Side-chain replacements in a minibinder against an IPExxxVDY family protein

The target is an IPExxxVDY family protein from Robiginitalea, or possibly one domain of it.

Target sequence: MGATLNIWEDLLQDTTFGLFAIHSQLEDYALAYALNQACSIKLRRLREDLELDRQVNFPLFQYKDEANQREWTLVRNSGISTGAGPAAGLFPDEPSHRRHYLIPEKKEVDYFLKLDGEDGEQKLVARLLSVEKIITAYRLEASELKSKQNLIF

Starting binder sequence: GDDDDDDDEEEKEEYIRKIMELIYEIKIIMMKRAEKNPDDYEEAEELIEQMRMMLEFAKRTRRKEVLKKIIRKLLELLDILRSQ

The two are predicted to dock like this:
């Protein structure tokens, strides 16, 4: 019984994908554009955001590379609450929303880049680091994250 | 291209329906066990939440091999539960 009650974790262990952390002050659309040039891909914003708890949205940029059987997904680690308090918008220079993290144990990470499918990323970290406005980038092991269930994007 | 994409979407929908069927059967078994022994209620809730996560993942994935993996794991679980 106990072993079968971990079917979600077993699925994650059986599912092969790459996960990369990116530290950058670029806005999500600017980062997507830079990645498109550096990696020769075509990330574009999906019509629907990743939504947590009905009130937190994470914009998704995605590229399905059918020729190489890969899918690229870029997502910001911090999300903006849509249920702002009464002072929302009164002070344009001040945040009026609560910040939430997709992976709270990695608050220092600005963006995650997920690769589903065939894996060629030995050079990917080097390509990421070639982007001037990327401060640093590195591979993460999703199975070591406490918030691994939030990696479903 | 487009014809192949349409076939993939229909096949994905068939896999999603199969996943929902398997989840339903497992839920029935777990709820019956919890009726007989309330100590099993926590296990039933945990499993139901795991299956919810798997279904949400199945609906978002574009990979048929992931859908097949989910089906295999649900079938394996169902076999185990039926043997108890």
């Amino acid at each position: 019984m106990g072993a079968t009650l971990n079917i979600w974790e077993d699925l994650l262990q059986d599912t092969t994908f790459g996960l990369f952390a990116i530290h950058s002050q670029l806005e999500d659309y600017a980062l997507a554009y830079a990645l498109n040039q550096a990696c020769s891909i075509k990330l574009r914003r999906l019509r629907e955001d990743l939504e947590l708890d009905r009130q937190v949205n994470f914009p998704l940029f995605q590229y399905k590379d059918e020729a190489n059987q890969r899918e690229w997904t870029l997502v910001r680690n911090s999300g903006i609450s849509t249920g702002a308090g009464p002072a929302a918008g009164l002070f344009p220079d001040e945040p009026s929303h609560r910040r939430h993290y997709l992976i709270p144990e990695k608050k220092e990470v600005d963006y995650f880049l997920k690769l589903d499918g065939e894996d060629g990323e030995q050079k990917l970290v080097a390509r990421l680091l070639s982007v001037e406005k990327i401060i640093t980038a590195y591979r993460l092991e999703a199975s070591e994250l406490k918030s691994k269930q939030n990696l479903i994007f | 291209g487009d014809d192949d994409d349409d076939d993939d979407e229909e096949e994905k929908e068939e896999y999603i329906r199969k996943i929902m069927e398997l989840i339903y059967e497992i839920k029935i078994i777990m709820m019956k066990r919890a009726e007989k022994n309330p100590d099993d209620y926590e296990e039933a809730e945990e499993l139901i939440e795991q299956m919810r996560m798997m279904l949400e993942f199945a609906k978002r994935t574009r990979r048929k091999e992931v859908l097949k993996k989910i089906i295999r794991k649900l079938l394996e679980l169902l076999d185990i539960l039926r043997s108890q």

All structures and binding outcomes described here are computed predictions, not measurements.

Trial 1. M53L in binder helix 2 with K73L in helix 3 is predicted to be worse than the starting design. Neither sequence settles into a reliable pose on the target, so no contacts explain the difference. The starting design remains the parent sequence.

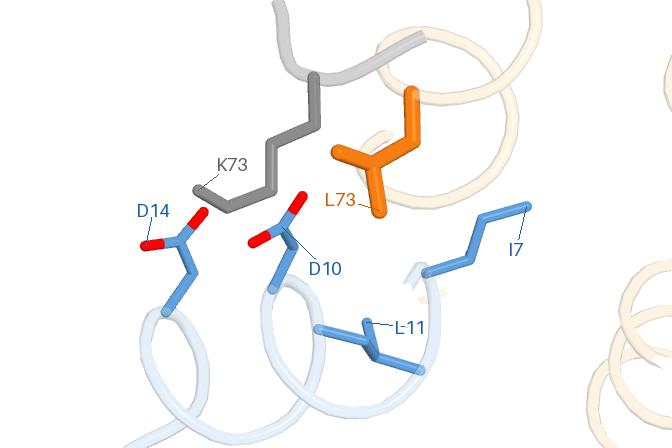
Binder replacement K73L near target I7, D10, L11 and D14, with the old side chain gray, the new one orange and target residues blue. Throughout, dashed lines are the polar contacts of just the one model drawn; only those that persist from model to model count as bonds in the text.

Trial 2. Once L77A is made in helix 3, the binder is expected to grip the target more tightly. A defined pose emerges, with A77 resting against target I7. The smaller side chain may let the helix approach more closely than leucine allows. L77A is carried forward.

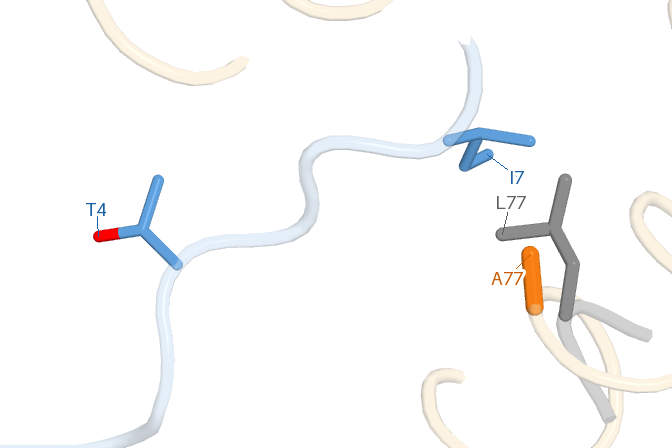
Binder L77A beside target T4 and I7.

Trial 3. D2E in the N-terminal loop with Q50Y in helix 2 appears strongly detrimental to predicted binding. In the parent sequence, D2 forms a salt bridge with target R47, while Q50 hydrogen-bonds to the backbone of target L5, I7 and W8 and lies against N6 and W8. The variant has no dependable pose. Tyrosine probably cannot reproduce the amide's bonds, although the two replacements are not separated.

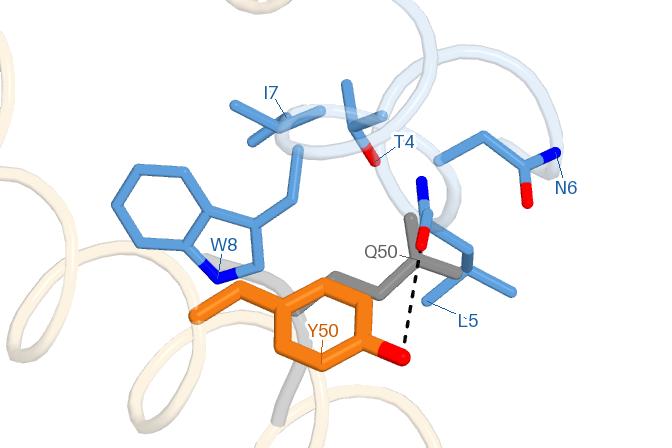
Binder Q50Y beside target residues T4 through W8.

Trial 4. With I70L in helix 3, predicted binding is flat relative to the parent sequence. Either isomer covers target L11, suggesting some latitude in hydrophobic shape. Other contacts are exchanged, some gained and some lost, with no net benefit, and I70 stays.

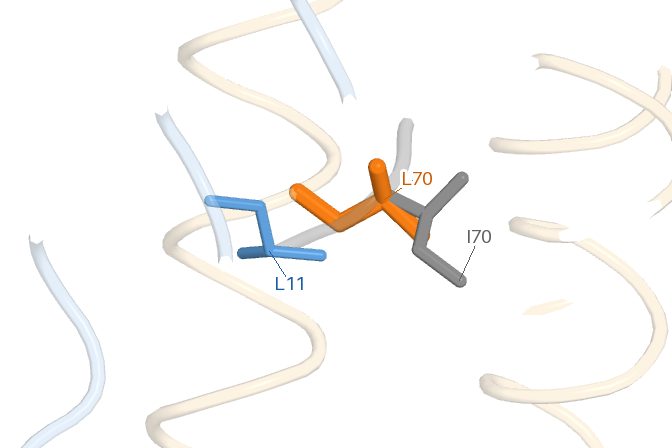
Binder I70L beside target L11.

Trial 5. For M54E with I70P, the prediction is far worse. M54 in the parent sequence lies against target I7 and W8, and I70 against L11; the variant cannot be placed with confidence. A charge on this nonpolar patch or a proline within helix 3 could each be responsible.

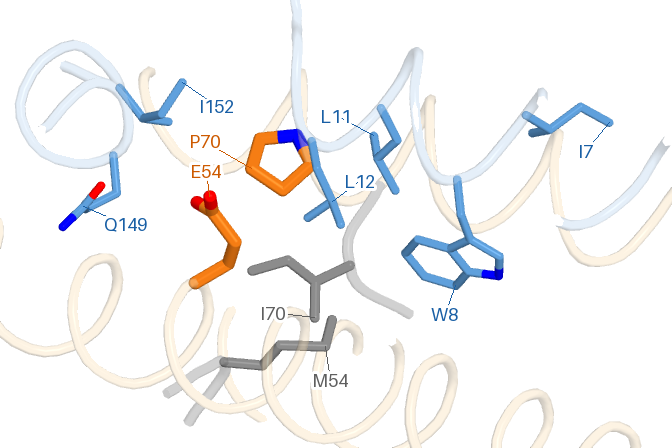
Binder M54E and I70P with target I7, W8, L11, L12, Q149 and I152.

Trial 6. Once R62K is made in the loop between helices 2 and 3, the modelled grip tightens. Lysine keeps the salt bridge to target E48 but gives up arginine's hydrogen bonds to the backbone of E48 and D49. Elsewhere, binder K73 gains contact with target D10, and binder R60 loses a hydrogen bond to target N150. These changes do not clearly explain the gain. R62K enters the parent sequence.

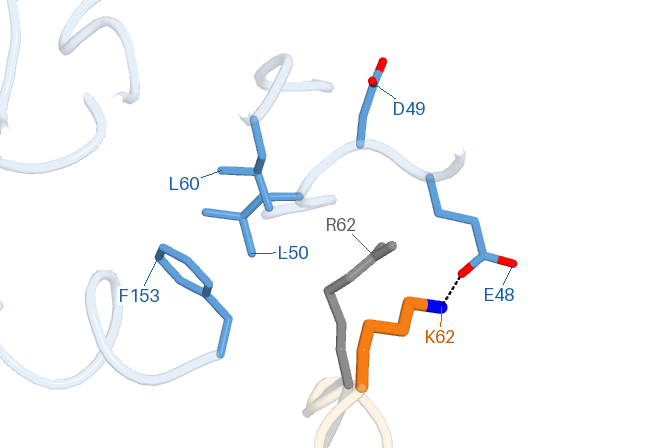
Binder R62K with target E48, D49, L50, L60 and F153.

Trial 7. K73R in helix 3 appears highly detrimental to predicted binding. K73 lies along target D10, L11 and D14 and pairs with the D14 carboxylate, whereas the arginine variant has no reliable pose. Since charge is conserved, the site may be sensitive to the larger guanidinium group.

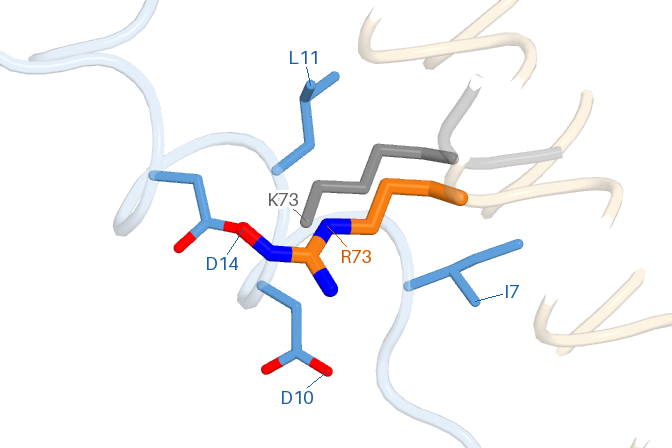
Binder K73R with target I7, D10, L11 and D14.

Trial 8. With T61V in the loop and V66I in helix 3, predicted binding is up sharply. Position 61 only grazes target F153 either way, but I66 packs against target I152, which valine scarcely reaches. Binder M54 and F57 gain contacts with target L11 and Q149, respectively, and binder R60 bonds to the target I152 backbone, while binder R63 loses a salt bridge to target E71. Fuller hydrophobic packing is a plausible cause, though neither replacement is tested alone. Both are retained.

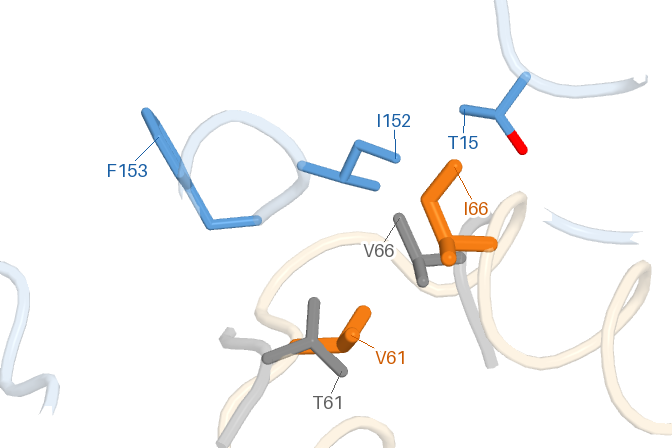
Binder T61V and V66I with target T15, I152 and F153.

Trial 9. M53K in helix 2 makes no appreciable difference to predicted binding. Both residues lie against target W8, and the aliphatic stem of lysine presumably substitutes for methionine. M53 stays.

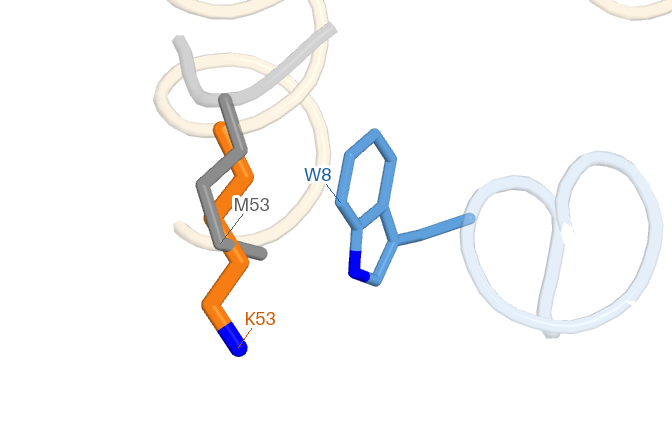
Binder M53K beside target W8.

Trial 10. Once Q50K is made, the binder is expected to hold the target more loosely. Lysine still touches target W8 and adds a salt bridge to E9, but the backbone hydrogen bonds to L5, I7 and W8 disappear. Binder M51 and M54 also lose contact with target I7 and L11, respectively. The new charge pair seems a poor substitute for an amide that both donates and accepts hydrogen bonds.

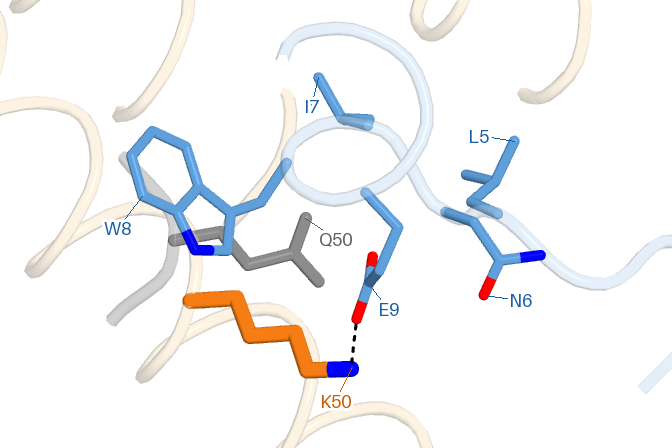
Binder Q50K beside target residues L5 through E9.

Trial 11. K62R with R63K appears beneficial to predicted binding. The restored R62 trades lysine's salt bridge for hydrogen bonds to the backbone of target E48 and D49, and packs against target E48, L60 and F153. Position 63 loses contact with F153 but now pairs with target E71 as well as D116. Binder R60 releases the target I152 backbone. Given trial 6, the preference at 62 may depend on neighboring residues, or the gain may come from K63. Both replacements are carried forward.

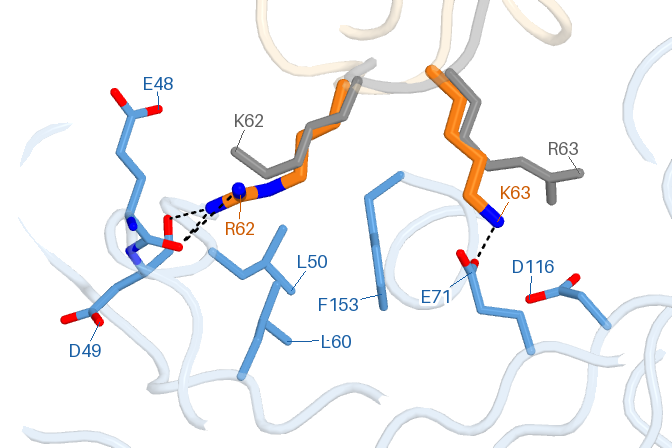
Binder K62R and R63K with target E48, D49, L60, E71, D116 and F153.

Trial 12. With I19M in helix 1 and E43D in helix 2, predicted binding is essentially level with the parent sequence. Position 19 makes no persistent target contact in either form. D43 adds a hydrogen bond to target T4, possibly offset by lost packing at binder M51, M54 and R62. Neither replacement is kept.

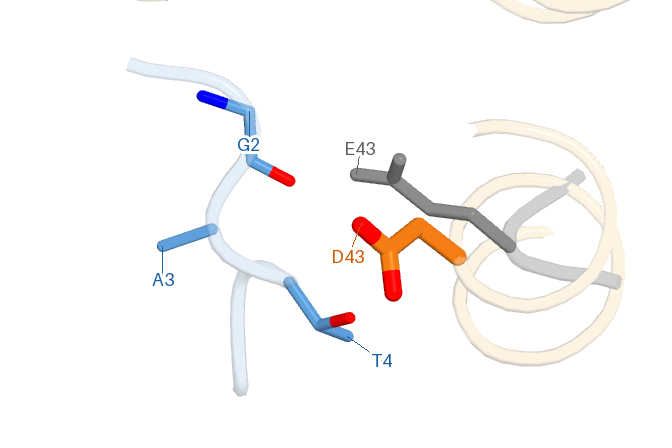
Binder E43D beside target G2, A3 and T4.

Trial 13. For R62W, the predicted outcome is far worse. Tryptophan makes no lasting contact, forfeiting arginine's backbone bonds and packing around target E48. Binder K63 also separates from target D116, and binder A77 from target I7. This acidic stretch seems to suit a flexible cation much better than a rigid, neutral ring.

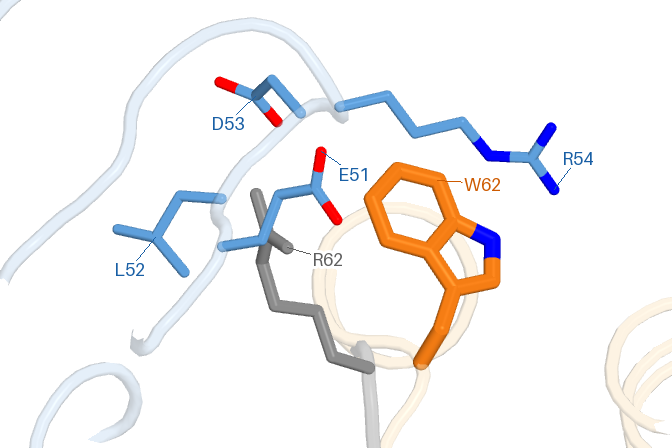
Binder R62W with target E51, L52, D53 and R54, the parent binder superimposed on the variant's pose.

Trial 14. Once F57D is made in helix 2, the computed grip is much looser. F57 spans target W8, L11, Q149 and I152, connecting two parts of the target chain; with aspartate, no dependable pose remains. A short carboxylate probably leaves this largely nonpolar space unfilled and is costly to bury.

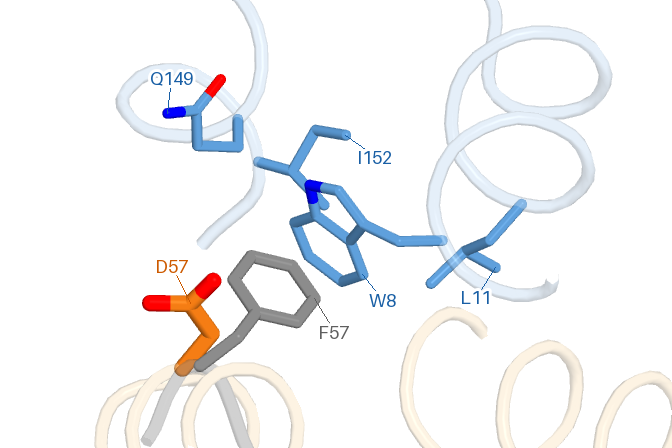
Binder F57D with target W8, L11, Q149 and I152.

Trial 15. D39K with M53K, both in helix 2, appears inconsequential for predicted binding. Position 39 has no steady target contact with either charge, and K53 again takes methionine's place on target W8. Binder K63 loses its salt bridge to target D116 without evident cost. The parent sequence is unchanged.

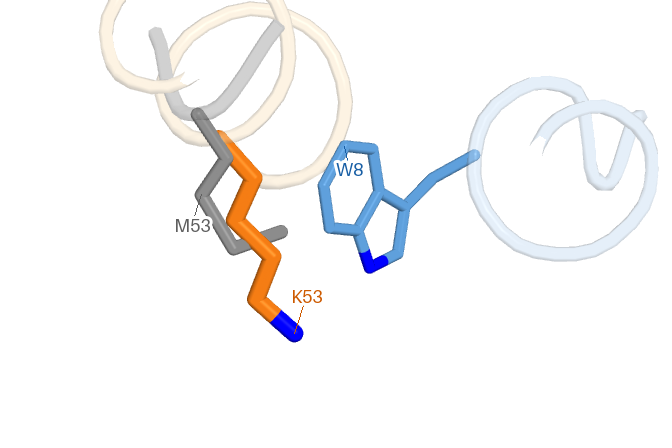
Binder M53K next to target W8.

Trial 16. With R60L in helix 2, predicted binding is down. Arginine donates a hydrogen bond to the backbone of target Q149, whereas the binder's leucine merely brushes target E51. The site seems to favor a long polar side chain, and R60 stays.

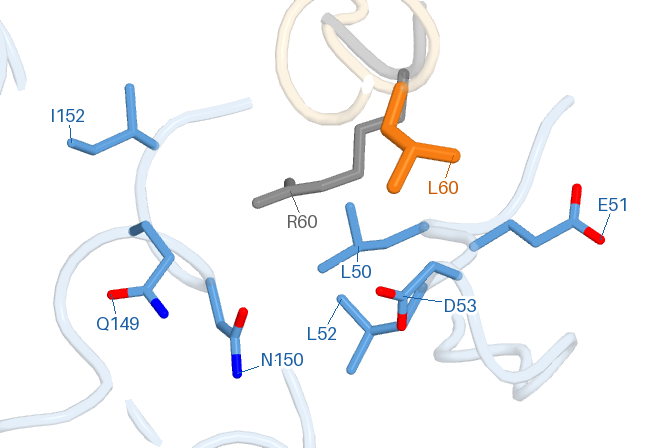
Binder R60L with target L50 through D53, Q149, N150 and I152.

Trial 17. For R60Q with K69Y in helix 3, the prediction is far worse. Q60 bonds to the backbone of target D53 instead of Q149. Y69 keeps contact with target L11 and hydrogen-bonds to D14, but lacks lysine's charge and its bond to the D14 backbone. Binder K73 and K63 lose salt bridges to target D10 and D116, respectively. Removing two cations facing an acidic surface may explain the decline, but their separate effects are unresolved.

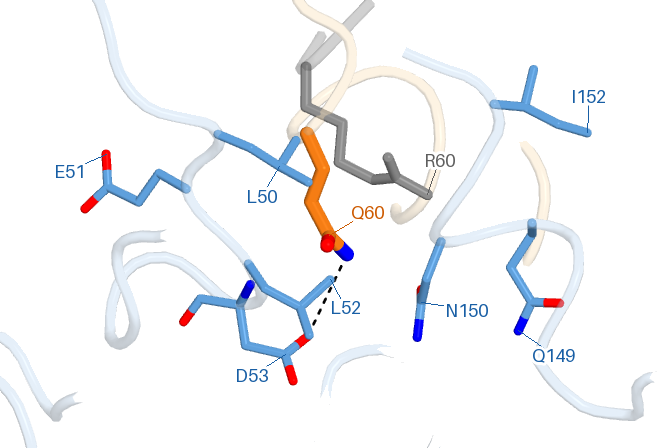
Binder R60Q with target L50 through D53, Q149, N150 and I152.

The best design overall is that of trial 11. It differs from the start by T61V, R63K, V66I and L77A, has a confidently modelled interface and is predicted to bind far better.

Final binder sequence: GDDDDDDDEEEKEEYIRKIMELIYEIKIIMMKRAEKNPDDYEEAEELIEQMRMMLEFAKRVRKKEILKKIIRKLLEALDILRSQ

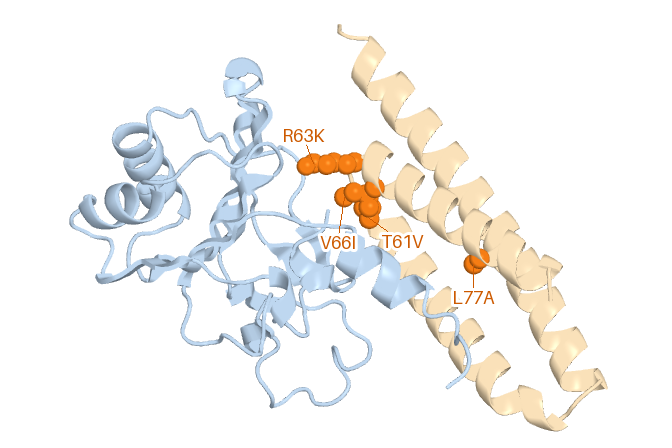
The final complex, with the target pale blue, the binder pale orange and side chains that differ from the start as orange spheres.

The predictions favor a hydrophobic face on binder helices 2 and 3 that covers target L5, I7, W8, L11 and I152. F57 and M54 supply large nonpolar side chains, I66 reaches target I152, isoleucine or leucine serves at 70, and small alanine suits 77. Binder L47, M51, I80 and L81 complete the face, but are not varied here. Position 53 accepts methionine or lysine.

Around this face, the predictions favor glutamine at 50 and arginine at 60 to bond to the target backbone, and lysine at 73 against target D10 and D14. Basic residues at 62 and 63 suit target E48, E71 and D116, with R62 and K63 the best pairing tried. K69 is worth keeping, though it is never tested alone. Replacements to avoid are aspartate at 57, lysine at 50, leucine at 60, tryptophan at 62 and arginine at 73. Q50Y, M54E, I70P, R60Q and K69Y are also suspect, but appear only in pairs.